The binder covers a patch of aromatic side chains, the loops around it and a neighbouring helix rich in charged residues. This surface belongs to the Activator of Hsp90 ATPase homolog 1-like protein from Flavobacteriales.

Target sequence: MHDNVVIKQRVNAPADKVWNALTDKAQMKNWYFDIDDFSTDLHTEFSFYESGGENKYRHQGQILEVIPQEKLKYSWTYPEFSKEKTIVKWNLQDEGDQTLVILTHKGLEYLEHLGEEFSKDSFDRAWTEIVSIKFKNYIEQ

The 64-residue minibinder meets it with its second helix, its third helix and the loop between them.

Starting binder: QEEEEEEDEEFEGTEEYQEIAKEILEKSRKNPMYNFLNNPKYLKQWLRIMVKREIAKRKEEEEQ

Backbone model:
């Protein structure tokens, strides 16, 4: 049985504000990664390095699905380490003045052999900071 | 909010919290998404979440 990373976090903002923070390249620099080539156009590709490191881990993604204010789905790969693809999905559930944000990262079992830093637990720790701390704090400021 | 912060500060002082936090930090030295945790406030908030989850996980395993 292969478990996904799933992070659920309520954010005290309406869905349109949360969606803008999630998808606007300029806003992303405040909570996510600095992704110069980011676009929500379907099938576009983007790449970036880990935050605050020695540029050891190049990430490459491709936009797979976009439903405004509801869903953003993209692939997540490490081309210098593996040809296997994983999938990151953001779902937003409109709750009026609040939004329930659900991050899912699946396919991580295909990366486990690369070492502990590629474990589900390692990604869970990183996604928790990104979603429940940085994203939430940025939007609610 | 002030009440929640006071409870969290008391929790952070326990030996259980400090031991688990140390384990989490050691396991987090290498991460493909981050070279990790460059804001002290975010580090504190993050550790509280992760330690609470680990304690809950350990309790569930003991009841199994």
């Amino acid at each position: 049985m292969h478990d996904n990373v799933v992070i659920k976090q309520r954010v005290n903002a309406p869905a349109d504000k949360v969606w803008n923070a999630l998808t606007d390249k300029a806003q992303m620099k405040n909570w996510y990664f600095d992704i110069d080539d980011f676009s929500t156009d379907l099938h576009t590709e983007f790449s970036f390095y880990e935050s605050g490191g020695e540029n050891k881990y190049r990430h490459q993604g491709q936009i797979l699905e976009v439903i405004p204010q509801e869903k953003l789905k993209y692939s997540w790969t490490y081309p210098e380490f593996s040809k296997e693809k994983t999938i990151v999905k953001w779902n937003l559930q409109d709750e009026g003045d609040q939004t329930l944000v659900i991050l899912t990262h699946k396919g991580l079992e295909y990366l486990e052999h690369l070492g502990e830093e590629f474990s589900k637990d390692s990604f869970d720790r990183a996604w928790t900071e990104i979603v429940s701390i940085k994203f939430k704090n940025y939007i609610e400021q | 909010q002030e009440e929640e912060e006071e409870e969290d500060e008391e929790f952070e002082g326990t030996e259980e919290y400090q031991e688990i936090a140390k384990e989490i930090l050691e396991k987090s030295r290498k991460n493909p998404m981050y070279n990790f945790l460059n804001n002290p406030k975010y580090l504190k908030q993050w550790l509280r979440i992760m330690v609470k989850r680990e304690i809950a996980k350990r309790k569930e395993e003991e009841e199994q």

All structures and outcomes here come from comparing computer predictions, and none is measured. Every swap is made in the binder, and each trial is judged against the best design so far.

## Trial 1

Binder K27 hydrogen-bonds through its backbone to target R125. In the binder's loop, N35 bonds to the backbone of target S51 and G52, while binder F36 hardly reaches the target. Do K to F at position 27, N to M at position 35 and F to G at position 36 help or harm binding?

Result: They are predicted to help greatly, and all are carried forward. Binder M35 lies against target Y32, F33, I130 and K134, binder F27 meets target E116 and E117, and binder Y34 pairs backbones with target G52. Methionine probably gains by covering a largely nonpolar patch, with glycine perhaps letting the loop turn, though no swap is tested alone.

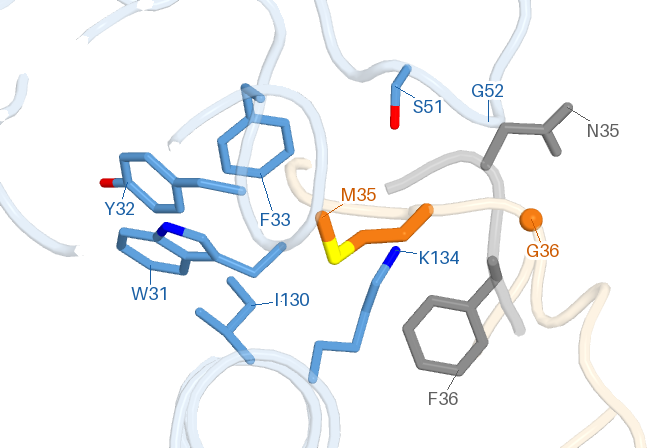
N to M at position 35 and F to G at position 36 near target Y32, F33 and I130, with the old binder laid onto the new pose, old side chains gray, new ones orange and target residues blue. Dashes in these pictures mark polar contacts in a single prediction; some don't hold up in repeat predictions, and the text doesn't count them.

## Trial 2

Binder N31 hydrogen-bonds to target S122, binder Y34 holds target G52, and binder M35 covers the nonpolar patch. What do N to L at position 31, Y to G at position 34 and M to Q at position 35 do to binding?

Result: They sharply weaken predicted binding, and no reliable pose emerges. Polar glutamine may suit the patch poorly, but the other loop swaps could share the blame.

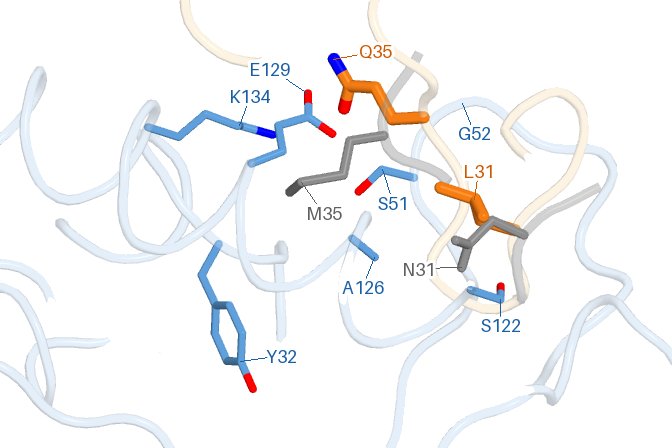
M to Q at position 35 and N to L at position 31, near target Y32, S122 and K134.

## Trial 3

Binder F27 rests on target E116 and E117, and M50, in the binder's third helix, on target R125 and T128. With F to Y at position 27 and M to I at position 50, is affinity gained or lost?

Result: Neither; predicted affinity is conserved, and the swaps are not kept. Tyrosine only grazes the target, while isoleucine keeps methionine's partners, suggesting that another aliphatic side chain can serve there.

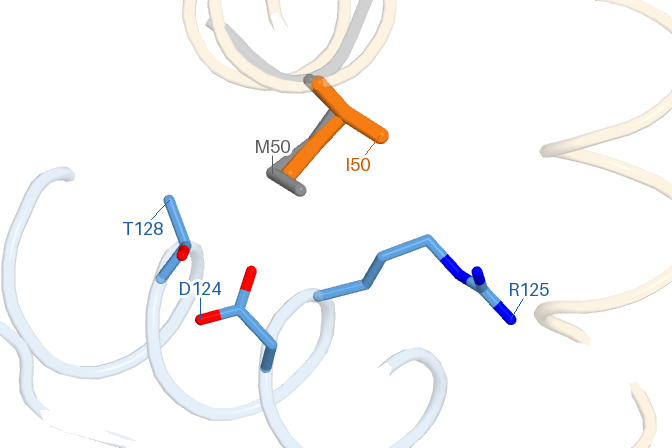
M to I at position 50, beside target D124, R125 and T128.

## Trial 4

The binder's loop residue P32 nestles among target Y57, Y78, E117 and F118, its backbone bonded to target H59. Binder I49 touches target T128. Do P to L at position 32 and I to M at position 49 weaken the interaction?

Result: Yes, the modelled interaction is far weaker, and the binder cannot be placed with confidence. Losing proline's compact, rigid ring may unsettle the loop.

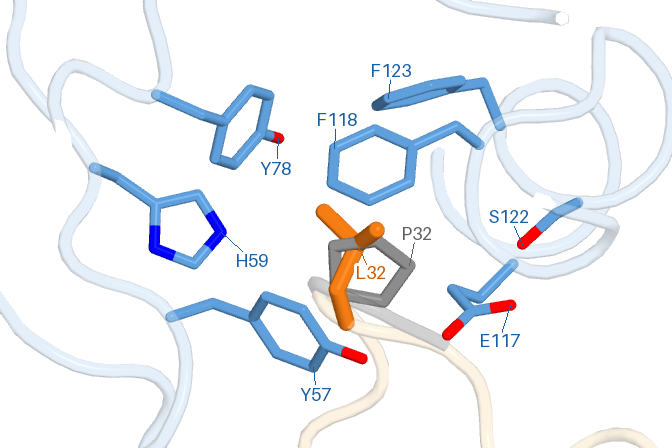
P to L at position 32, among target Y57, Y78 and F118.

## Trial 5

Binder M33 reaches into a pocket of target F33, W76, F123, A126 and W127. Binder M35 covers the adjoining patch, and binder Y42 meets target I133 and N137. Do M to L at position 33, M to A at position 35 and Y to L at position 42 help or harm?

Result: They harm predicted binding severely, leaving no trustworthy pose. Branched leucine may fit the pocket badly, and alanine is probably too short to span the patch.

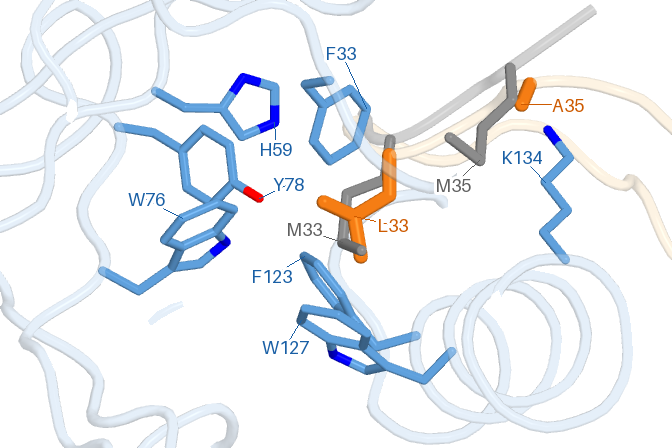
M to L at position 33 and M to A at position 35, with target F33, W76 and W127.

## Trial 6

Binder M33 occupies that pocket, binder G36 grazes target G52, and binder Q45 hydrogen-bonds to target N137. What happens to binding with M to L at position 33, G to D at position 36 and Q to W at position 45?

Result: Computed binding is much weaker, and the pose is uncertain. Leucine at 33 is again a suspect, though losing glycine's flexibility or adding a bulky tryptophan could also matter.

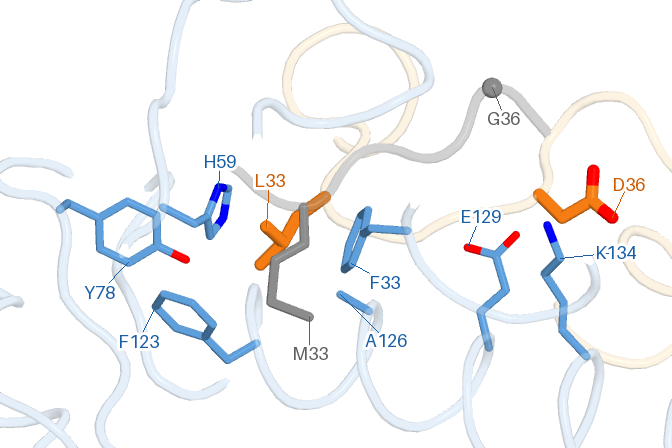
M to L at position 33 and G to D at position 36, laid onto the earlier pose near target F33, F123 and E129.

## Trial 7

Binder F27 touches target E116 and E117. Binder I49 and R53 both contact target T128, and the arginine forms a salt bridge with target D124. Do F to L at position 27, I to M at position 49 and R to K at position 53 raise or lower affinity?

Result: Neither; expected affinity holds, and the best design so far stands. Leucine moves to target R125, methionine touches target T128 and S132, and lysine keeps the salt bridge. Since methionine at 49 is tolerated here, the proline swap is the likelier culprit in trial 4.

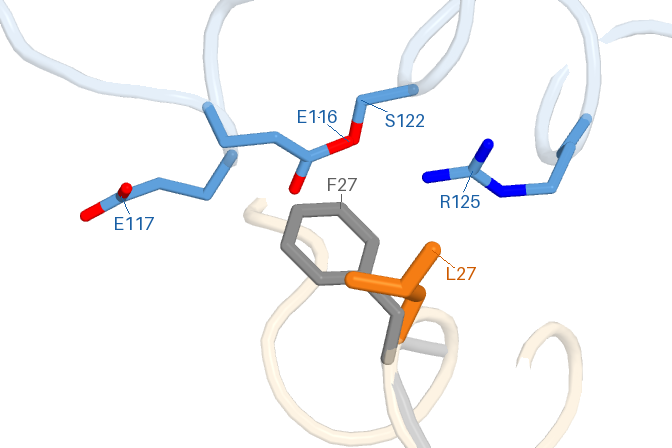
F to L at position 27, near target E116, E117 and R125.

## Trial 8

Binder P32 sits among the target's aromatic rings, and K57, on the binder's third helix, pairs with target D121. Do P to A at position 32 and K to R at position 57 weaken the interaction?

Result: Yes, by a large margin in the prediction. Alanine still touches target Y57, Y78 and F118, but trades packing against target E117 for a backbone bond, and arginine finds no steady partner. A looser loop, the lost salt bridge or both may be responsible.

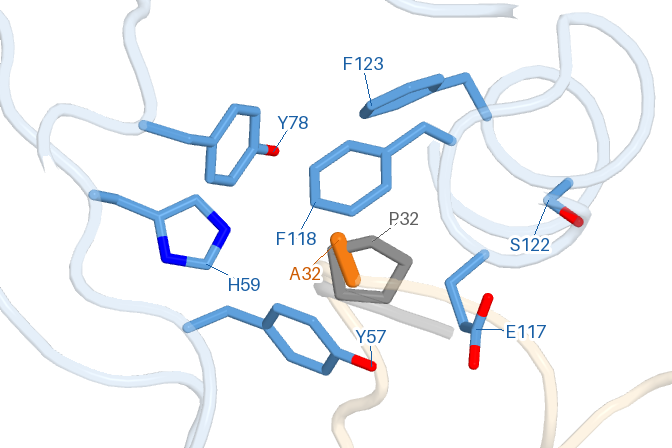
P to A at position 32, with target Y57, Y78, E117 and F118.

## Trial 9

On the third helix, binder I49 leans on target T128 while binder R53 bonds to target D124 and T128. Are I to P at position 49 and R to M at position 53 helpful or harmful?

Result: They are very harmful to predicted binding, and no dependable pose is found. Proline probably disrupts the helix, and methionine has no charge to offer the target's aspartate.

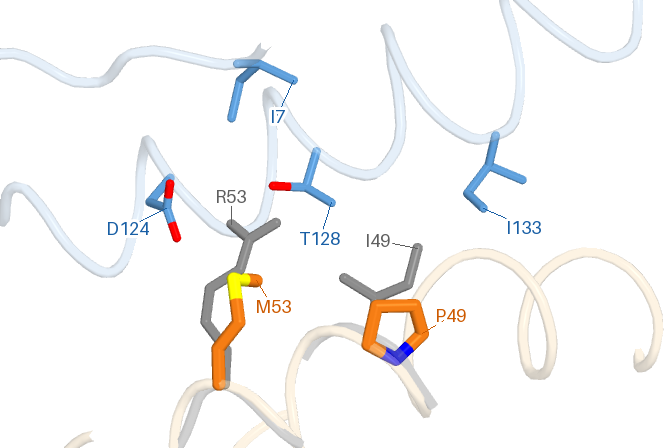
R to M at position 53 and I to P at position 49, laid onto the earlier pose near target D124 and T128.

## Trial 10

Binder F27 meets target E116 and E117, binder M35 the nonpolar patch, and binder M50 target R125 and T128. What do F to S at position 27, M to N at position 35 and M to W at position 50 do to binding?

Result: They weaken modelled binding greatly. Serine makes no lasting contact, tryptophan lies on target D124 and R125, and asparagine turns to target S51 and G53. Binder Y34 also lets go of target G52. The loop's gains from trial 1 are thus undone, which plausibly explains much of the loss.

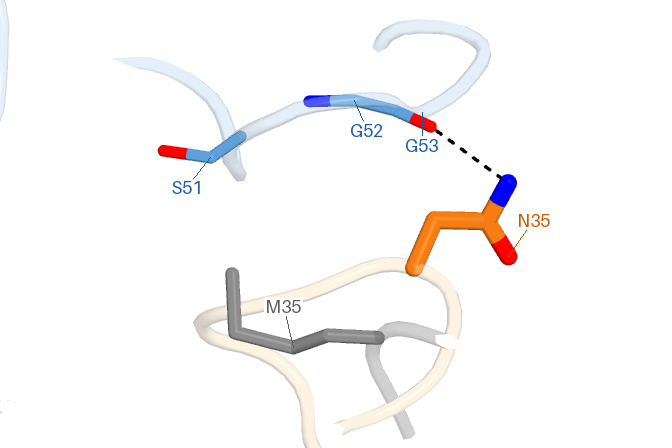
M to N at position 35 near target S51, G52 and G53, with the old binder laid onto the new pose.

## Trial 11

Binder F27 and P32 share target E117, the proline also meets aromatic rings, and binder M35 reaches target Y32 and I130. With F to R at position 27, P to V at position 32 and M to F at position 35, is affinity gained or lost?

Result: Predicted affinity falls. Arginine pairs with target D121 but nears the like charge of target R125, and valine lacks the bond to target H59. Phenylalanine leaves the patch for target S51, G53 and Y57, suggesting that being nonpolar is not enough at 35.

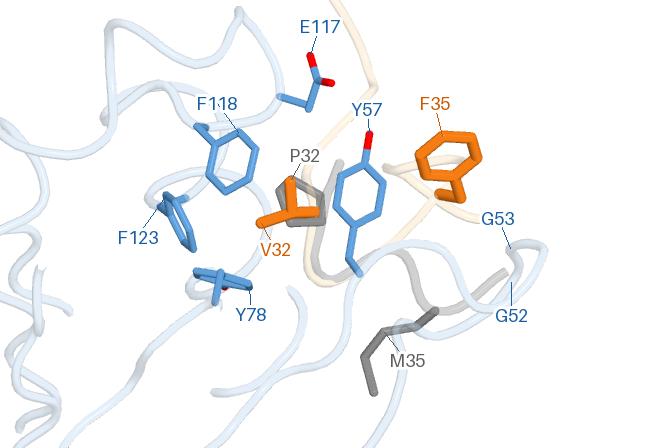
P to V at position 32 and M to F at position 35, with target G53, Y57 and Y78.

## Trial 12

Binder F27 lies against target E116 and E117, and Y42, in the binder's third helix, against target I133 and N137. Do F to E at position 27 and Y to D at position 42 weaken the interaction?

Result: No, the computed interaction is essentially unaffected, and neither swap is kept. Glutamate only brushes target R125. Aspartate keeps target I133, hydrogen-bonds to target N137 and forms a salt bridge with target K134, perhaps making up for the missing ring.

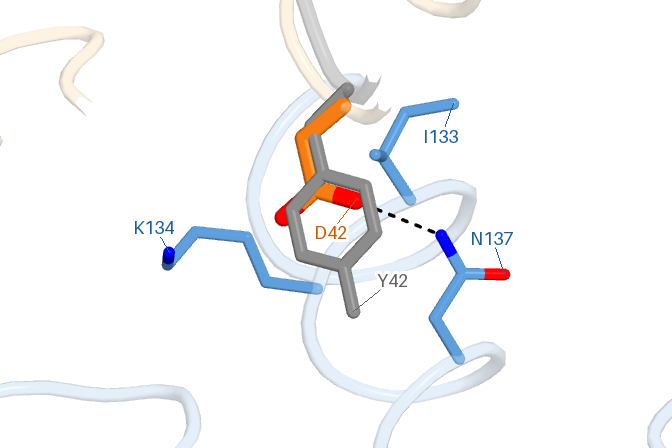
Y to D at position 42, beside target I133, K134 and N137.

## Trial 13

Binder W46 spans target R125, T128, E129 and I133 and bonds to that arginine's backbone. Binder M35 covers its patch, and binder R53 pairs with target D124. Do M to W at position 35, W to N at position 46 and R to Y at position 53 help or harm?

Result: They do great harm to predicted binding, and the binder's placement becomes unreliable. Crowding at 35, lost packing at 46 and lost charge at 53 are all plausible causes.

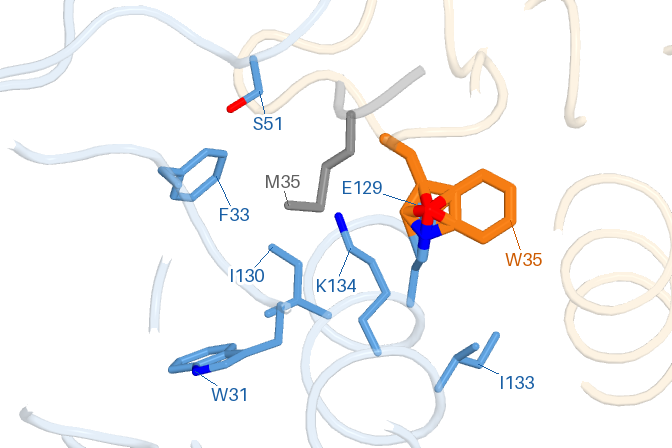
M to W at position 35, near target F33, I130 and K134.

## Trial 14

Binder F27 contacts target E116 and E117, while binder N31, in the loop, hydrogen-bonds to target S122. What do F to K at position 27 and N to A at position 31 do to binding?

Result: They strengthen predicted binding, and both enter the best design so far. The restored lysine rests on target E116 and R125, despite the arginine's like charge, and alanine only skims target Y57 and S122. With hydrogen bonds lost, the contacts do not explain the gain.

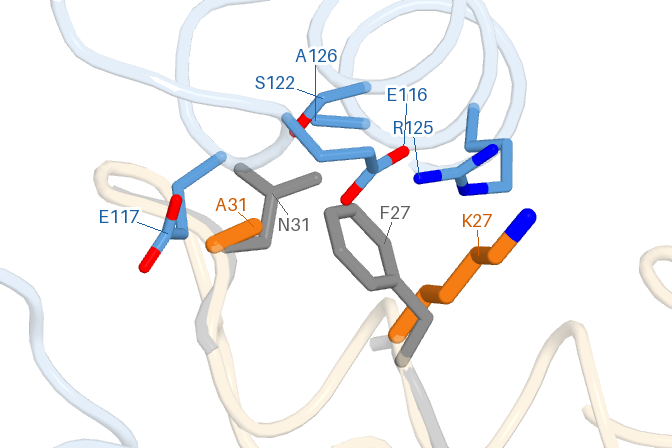
F to K at position 27 and N to A at position 31, with target E116, S122 and R125.

## Trial 15

Binder M33 fills the aromatic pocket, and binder Y34 pairs backbones with target G52. Do M to F at position 33 and Y to Q at position 34 raise or lower affinity?

Result: Modelled affinity drops steeply. The new phenylalanine keeps methionine's partners and adds target H59 and I130, but glutamine loses the bond to target G52. The rigid ring may displace the loop, or the tyrosine may be needed to hold it.

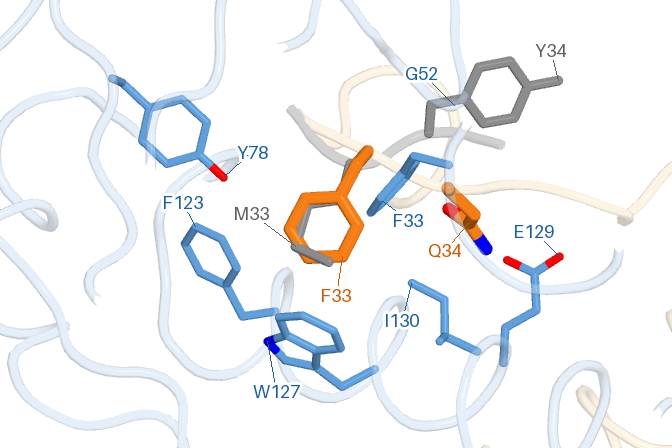
M to F at position 33 and Y to Q at position 34, near target G52, F123 and W127.

## Trial 16

Binder Y42 touches target I133 and N137, and binder W46 lies along the target helix, bonded to the backbone of target R125. Do Y to L at position 42 and W to F at position 46 weaken the interaction?

Result: No, the predicted interaction is about the same, and the swaps are set aside. Leucine keeps tyrosine's partners. Phenylalanine still covers target R125, E129 and I133, so tryptophan's hydrogen bond appears dispensable.

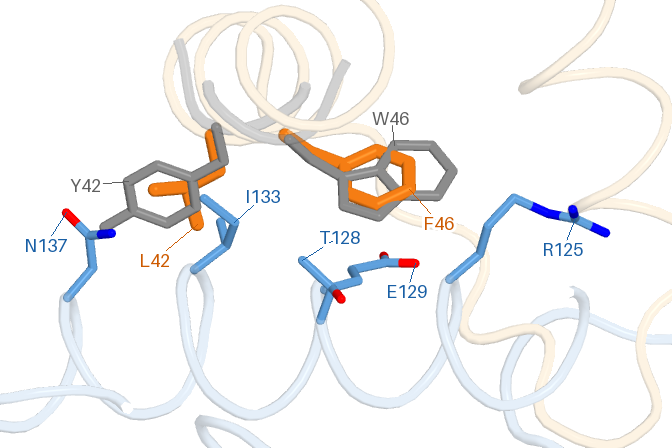
W to F at position 46 and Y to L at position 42, along target R125, E129, I133 and N137.

## What the target wants

The best design overall comes from trial 14: QEEEEEEDEEFEGTEEYQEIAKEILEKSRKAPMYMGLNNPKYLKQWLRIMVKREIAKRKEEEEQ

It carries N to A at position 31, N to M at position 35 and F to G at position 36. It is predicted to bind far better than the start, with a confidently modelled interface.

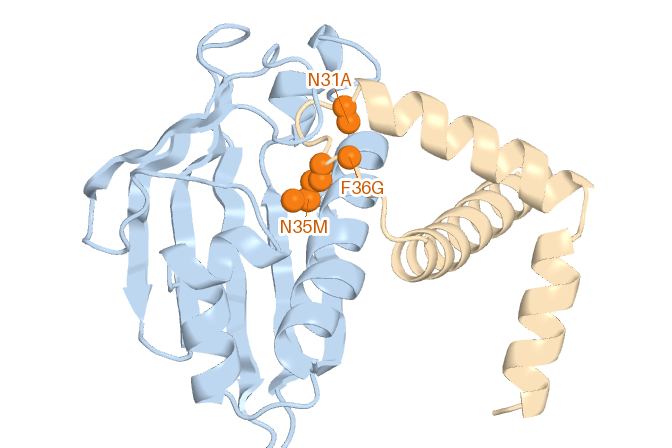
The whole final complex, with the target pale blue, the binder pale orange and side chains that differ from the start as orange spheres.

The predictions favor a binder loop with proline at 32 against target Y57, Y78 and F118, and flexible, unbranched methionines at 33 and 35 for the aromatic pocket and the adjoining patch. The favored loop also has small residues at 31 and 36, and a tyrosine at 34 whose backbone bonds to target G52. Because swaps always come in groups, each of these preferences is an inference.

On the binder's third helix, the predictions favor an aromatic ring at 46, aliphatic side chains at 49 and 50, a positive charge at 53 for target D124, and possibly lysine at 57 for target D121. Positions 27 and 42 accept both nonpolar and charged residues.

The changes to avoid, on this computed evidence, are replacing the loop's proline or either of its methionines, even with other nonpolar residues, putting proline in the third helix, and removing the charge at 53.